# Reading a minibinder's interface with a DUF1018 protein

Let us begin with the surface to be covered. Our target, a bacterial DUF1018 domain-containing protein, presents a largely helical face, where aliphatic and aromatic side chains lie among lysines, arginines and a glutamate.

Here is the target: MLDQKKLAVIHIVKKELGISDEEYRATLEKIAGVRSARELDNQGFQRLMRYFAGSRHYRQSLTGITFRQKMYIKHLLADLAWDATHYLNFLKKYYKTSEQGTLSRKEAGKVIESLKHILAGHEKQGGQGQQ

And here is our starting minibinder, 83 residues long: DKEEARRALVNLVFFLVQGGYIQGVSREELKEQLRIIKEAFGLSDELVEALIELIDNRKEMSKEEFRSEANELMGQFFDQLQQ

Structure prediction before any mutation:
């Protein structure tokens, strides 16, 4: 019923907003009385998109940590040689969160600056790497 | 980049279905995101220009005018998507 390109967009939206399979299926049933997006018509598609556009998931995605910030952090962690456990402990201790995904954009910026500062201390020692 | 293109696509679709309103994304940001979508998903110049006009002229359109134009352009958008 719904074309493949609209199905692909729904799956992109679900992924980008971090919506669980459970909540997604509940939403489909609530909005359109269907168990699968394939059963939607064009009106159902628009209702679903409007529901997601007004959702807390979207609002959080607009103010939360960005992809660019995540990649920058990934590179900094690699340069610091920190594993995931070390990073999560750092977030828990200094930013009171066990998950990077819960950081705001501002908080993520502060995390980046903290990691850069720590790395600068390592590079001061690493500048002696001729030994 | 694919993740940035997917985020941009989400913002565009929500702009179109929400009557030309989108929380926390400026018109200039949305137009820049549209260029990202164009490259990632293969949109024509003509469609991109029409979408830019829709974004720029939103305040001068009634809800009904916007809905009609947005629905037409969204149809063209889906026809052109390469995924």
């Amino acid at each position: 019923m719904l074309d493949q390109k609209k199905l692909a967009v729904i799956h992109i939206v679900k992924k980008e907003l971090g919506i669980s399979d459970e909540e997604y299926r509940a939403t489909l049933e609530k909005i359109a009385g269907v168990r699968s997006a394939r059963e939607l018509d064009n009106q159902g598609f628009q209702r679903l998109m409007r529901y997601f556009a007004g959702s807390r998931h979207y609002r959080q995605s607009l103010t939360g940590i960005t992809f660019r910030q995540k990649m920058y952090i990934k590179h900094l962690l690699a340069d610091l040689a920190w594993d995931a456990t070390h990073y999560l402990n750092f977030l828990k201790k200094y930013y009171k969160t066990s998950e990077q995904g819960t950081l705001s954009r501002k908080e993520a910026g502060k995390v980046i600056e903290s990691l850069k500062h720590i790395l600068a201390g390592h590079e001061k020692q690493g500048g002696q790497g001729q030994q | 980049d694919k993740e940035e293109a997917r985020r941009a696509l989400v913002n565009l679709v929500f702009f179109l279905v929400q009557g030309g309103y989108i929380q926390g994304v400026s018109r200039e940001e949305l137009k820049e995101q549209l260029r990202i979508i164009k490259e990632a998903f293969g949109l024509s110049d003509e469609l991109v220009e029409a979408l830019i006009e829709l974004i720029d002229n939103r305040k001068e359109m009634s809800k009904e005018e916007f809905r009609s134009e947005a629905n037409e352009l969204m149809g063209q958008f889906f026809d052109q998507l390469q995924q």

Every structure and binding outcome here is computed, and none is measured. Each design makes one substitution in the best design so far, and position numbers refer to the binder.

## The hydrophobic face and its borders

We start with F to E at position 14, in helix 1. Of the two, the starting design is by far the better predicted binder. The phenylalanine nestles among target V13, L17, M49, F52, A53 and Y58, whereas the glutamate design cannot be placed reliably. Burying a charge there is probably too costly.

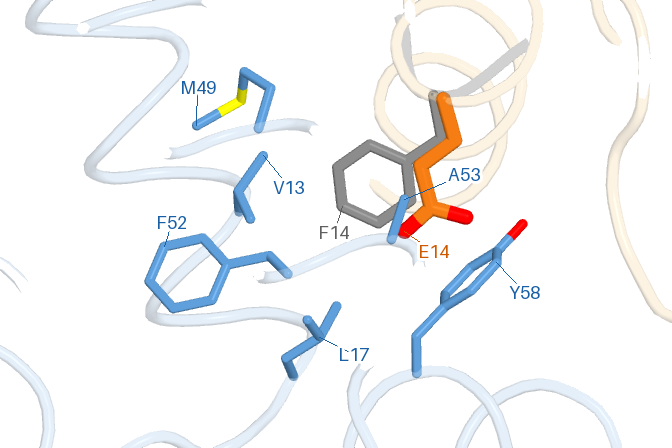
F to E at position 14, overlaid on the earlier pose, with the old side chain gray, the new orange, and target residues including F52 and Y58 blue. In every panel, a dashed line is a polar contact in that particular model; some don't hold up in repeat predictions, and the text doesn't count them.

Next, D to W at position 79, in helix 4, badly hurts predicted binding. The aspartate has a backbone hydrogen bond with target K5, which tryptophan only grazes. Binder F78 loses its own bond to K5, and new contacts elsewhere apparently cannot compensate.

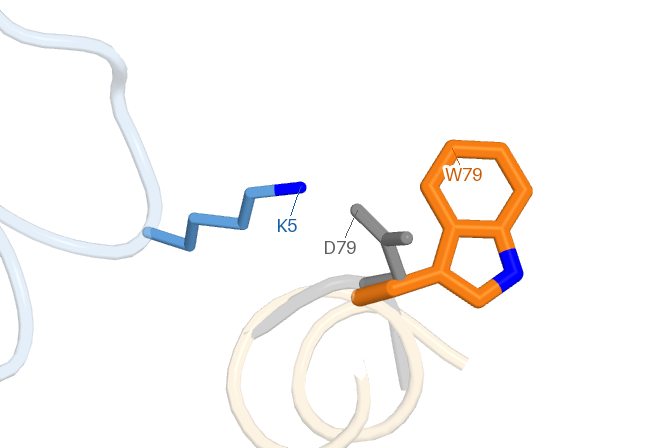
D to W at position 79, beside target K5.

With Q to V at position 18, in helix 1, modelled binding is far weaker than at the start. Glutamine rests against target A53, while valine leaves no dependable bound arrangement. That small contact hardly explains so large a loss.

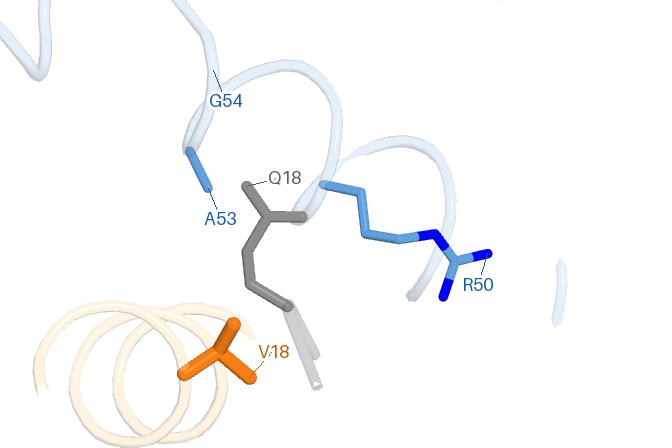
Q to V at position 18, overlaid on the earlier pose near target R50, A53 and G54.

Against the same baseline, F to V at position 78, in helix 4, sharply lowers predicted affinity. The ring reaches target K5, K6, V9 and F45. Valine touches only K5 and loses the backbone hydrogen bond to it, so it seems too small for this space.

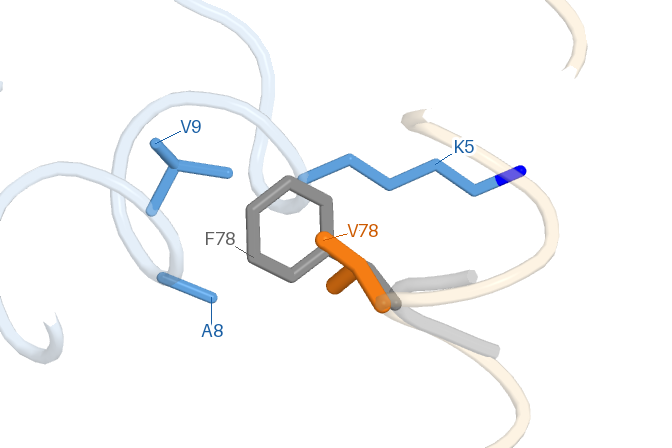
F to V at position 78, with the old binder overlaid on the new pose near target K5, A8 and V9.

Now take Q to T at position 18. This design is a better predicted binder than the start, and we carry T18 forward. Threonine only brushes target A53, binder E4 gains a salt bridge with target R68, and the binder's loop eases away from target Y58 and R59. Threonine is shaped like valine but polar like glutamine, so polarity may matter here.

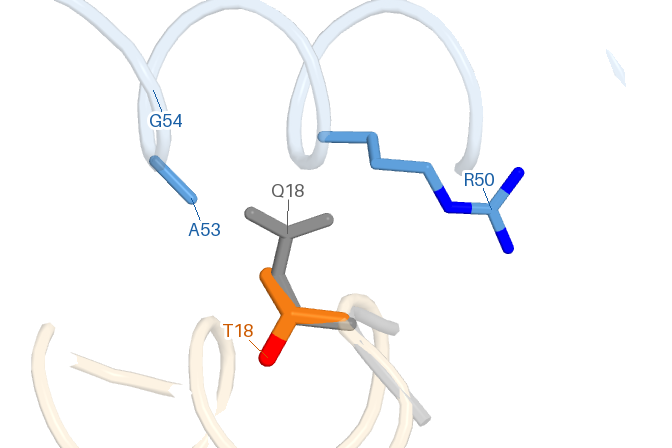
Q to T at position 18, near target R50, A53 and G54.

E to S at position 4, in helix 1, is neutral for predicted binding, so we keep glutamate. Serine gives up that new bridge to target R68 and finds no lasting partner, which suggests the bridge contributes little.

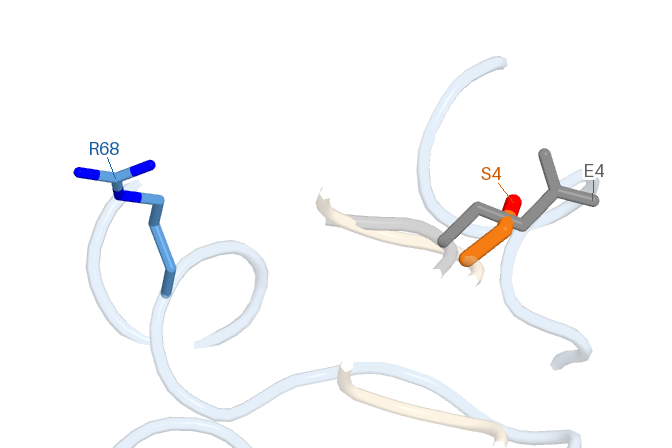
E to S at position 4, with target R68.

## Along the target's first helix

With L to Y at position 9, in helix 1, computed binding falls far below that of the best design so far. Tyrosine keeps leucine's contact with target V9 and adds I12. However, binder V13 and F14 both lose target M49, and the bridge to target R68 goes. Perhaps the larger ring displaces the helix.

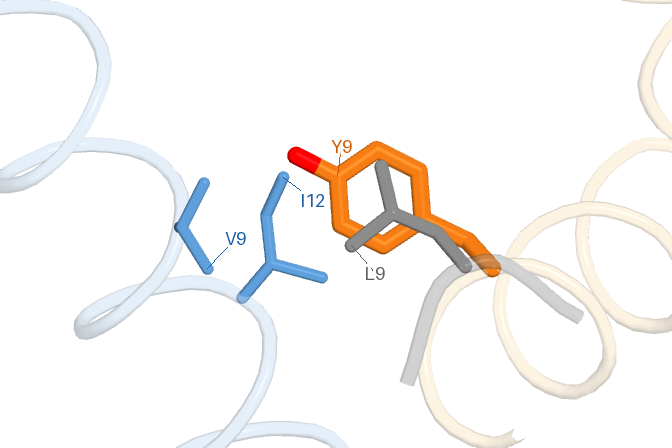
L to Y at position 9, beside target V9 and I12.

F to Q at position 78 greatly lowers expected affinity. Glutamine still reaches target K6 and F45 but loses K5 and V9, while binder F14 loses target M49. Together with valine, this points to a need for hydrophobic bulk.

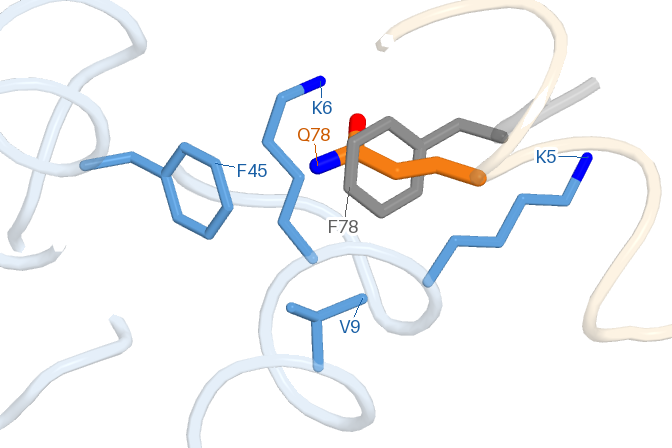
F to Q at position 78, among target K5, K6, V9 and F45.

Consider Q to F at position 82, in helix 4. Between this and the best design so far, the newcomer is the better predicted binder, so F82 joins T18. Glutamine touches only target K5, whereas the ring lies across K5, A8, V9 and I12. Covering that nonpolar patch plausibly outweighs losing the bridge to target R68 and binder F78's contact with target K5.

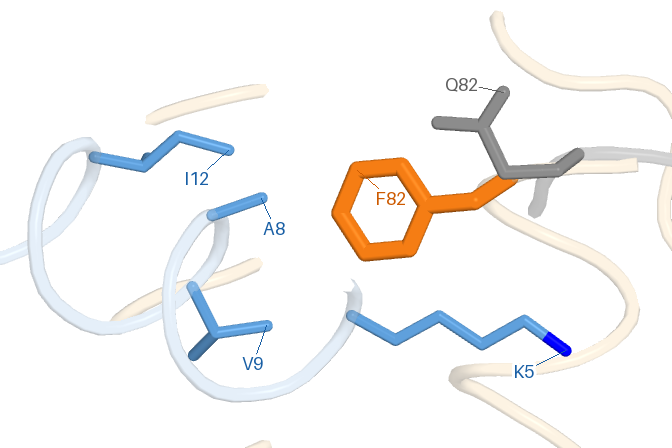
Q to F at position 82, with the old binder overlaid on the new pose near target K5, A8, V9 and I12.

## Around target M49 and Y58

F to L at position 14 severely hurts predicted binding. Leucine keeps target F52, A53 and Y58 and picks up M49, but no longer reaches V13 or L17. Other binder contacts with target Q46, M49 and R50 also disappear. Being hydrophobic seems insufficient without the ring's reach.

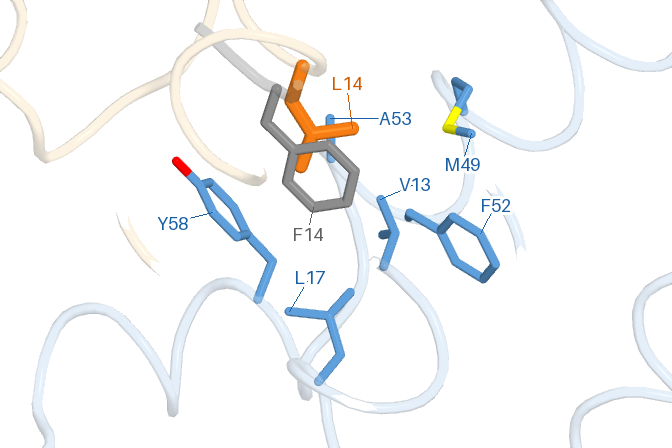
F to L at position 14, among target V13, L17, M49, F52, A53 and Y58.

For N to D at position 11, in helix 1, modelled binding is on par with the best design so far. Aspartate preserves the hydrogen bond to target Y58 and also leans against that residue. The extra contact brings no evident benefit, and asparagine stays.

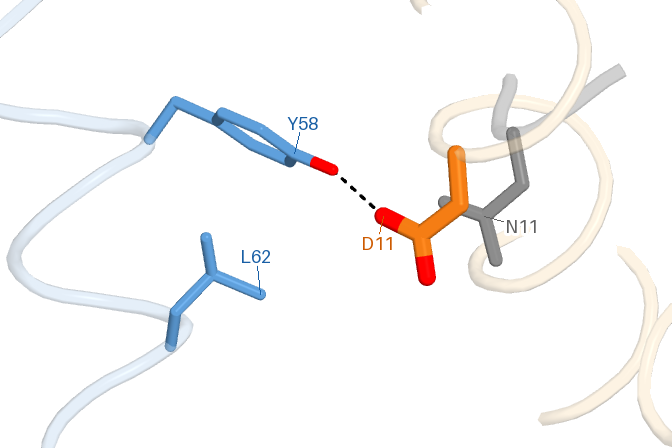
N to D at position 11, near target Y58 and L62.

V to Q at position 17, in helix 1, lowers predicted affinity. Glutamine retains target M49 and a backbone hydrogen bond with R50, but loses valine's snug fit against that arginine. Helix 4 also loses interactions with target K5, V9 and Q46. A compact nonpolar residue may seat the binder better.

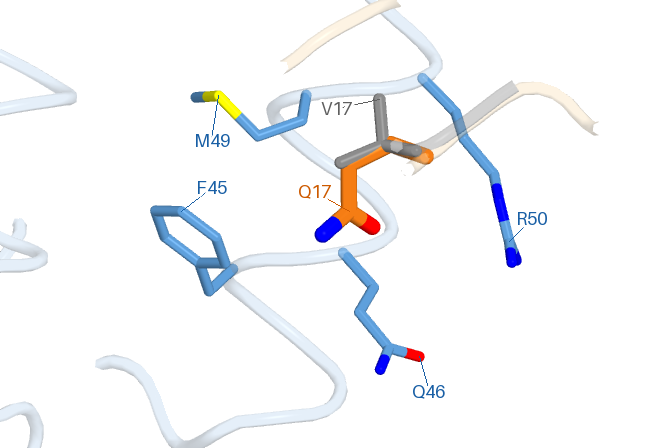
V to Q at position 17, near target F45, Q46, M49 and R50.

Now compare I to L at position 22, in the loop after helix 1, with the best design so far. Neither is predicted to bind better. Leucine settles against target Y58, which isoleucine only skims, but this closer approach seems unimportant. We keep isoleucine.

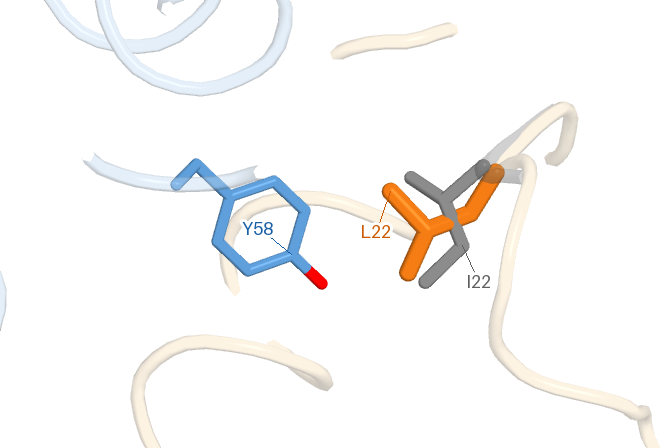
I to L at position 22, with the old binder overlaid on the new pose beside target Y58.

## The charged rim and its neighbours

D to A at position 79 greatly hurts predicted binding. By now the aspartate forms a salt bridge with target K5, and with alanine no convincing complex emerges. Since tryptophan also fares badly, the acidic group probably helps position helix 4.

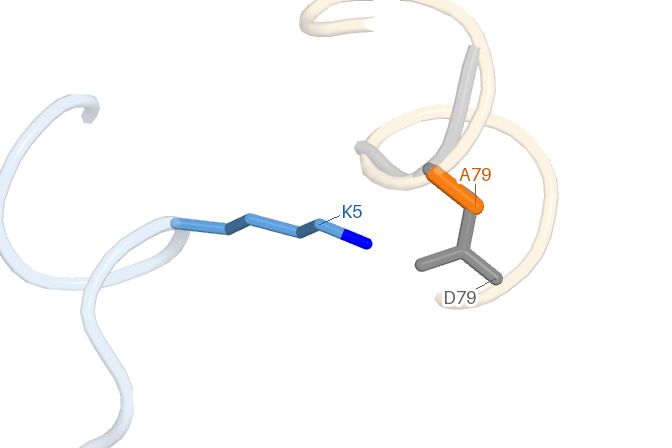
D to A at position 79, overlaid on the earlier pose beside target K5.

With R to N at position 6, in helix 1, expected binding matches the best design so far, and arginine stays. Asparagine loses the salt bridge with target E16 but still touches it and adds I12. Binder D79 also trades its bridge to target K5 for a backbone hydrogen bond, so that pairing can apparently take either form.

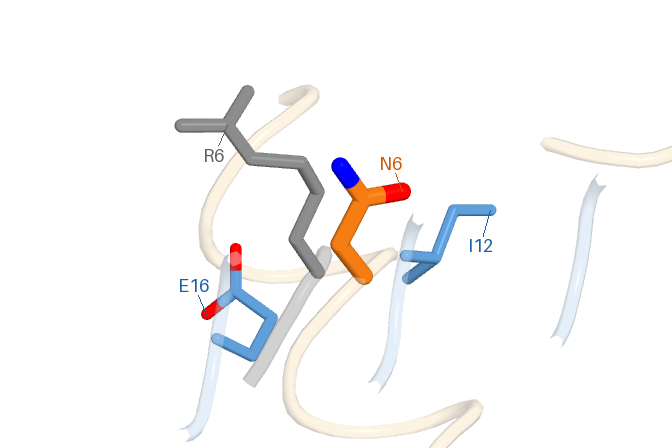
R to N at position 6, beside target I12 and E16.

Relative to the best design so far, F to M at position 82 lowers computed affinity. Where the ring covers target K5, A8, V9 and I12, methionine merely grazes A8. Binder L9 and F78 gain contacts, but a flexible chain seems a poor replacement for the broad ring.

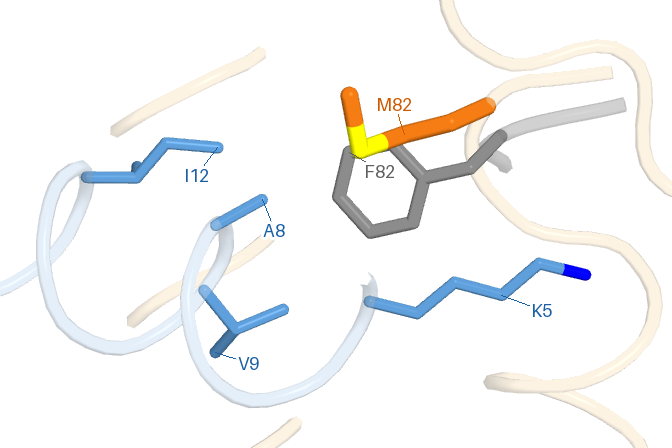
F to M at position 82, near target K5, A8, V9 and I12.

Set R to K at position 6 beside the best design so far, and neither is the better predicted binder. Lysine touches target I12 and E16 without arginine's salt bridge, while binder F82 loses target I12. Again the bridge looks dispensable, though we retain arginine.

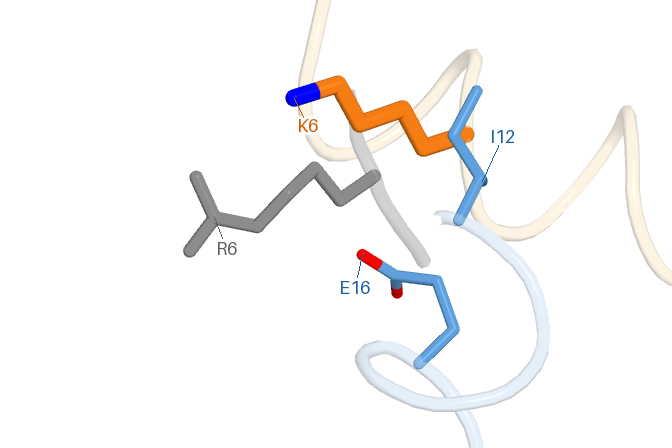
R to K at position 6, beside target I12 and E16.

N to K at position 11 is neutral for modelled binding and is not kept. Lysine loses the hydrogen bond to target Y58 and sits near the similarly charged target K70. Binder I22 and Q23 gain contacts around target Y58 and R59, which may offset the cost.

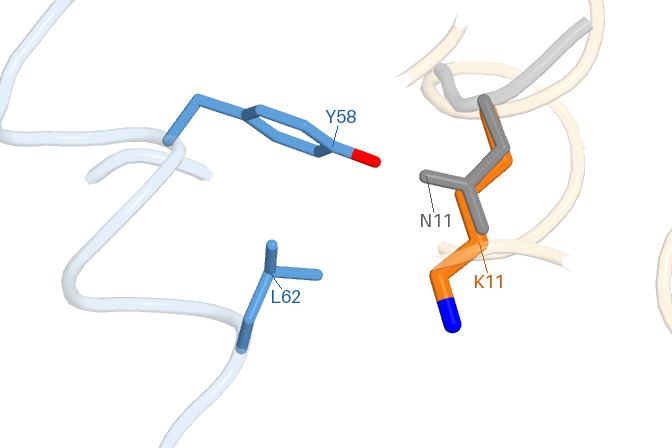
N to K at position 11, near target Y58 and L62.

## The interface as a whole

The best design overall combines Q to T at position 18 with Q to F at position 82, and is predicted to bind better than the start.

Its sequence is: DKEEARRALVNLVFFLVTGGYIQGVSREELKEQLRIIKEAFGLSDELVEALIELIDNRKEMSKEEFRSEANELMGQFFDQLFQ

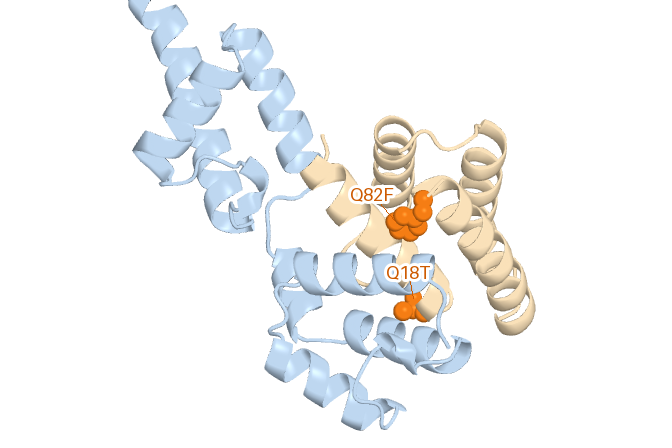
The final complex, with the target pale blue, the binder pale orange and the side chains that differ from the start as orange spheres.

So what does this target want? The predictions favor phenylalanines at binder positions 14, 78 and 82, covering the nonpolar surfaces around target F52, F45 and I12 respectively. They also favor aspartate at 79 facing target K5, compact valine at 17 against target M49 and R50, and small, polar threonine at 18.

Positions 4, 6, 11 and 22 tolerate the substitutions tried, so a visible contact need not mean better predicted binding. What the predictions discourage is replacing those rings with smaller, flexible or polar side chains, removing the acid at 79, or putting tyrosine at 9, glutamine at 17 or valine at 18.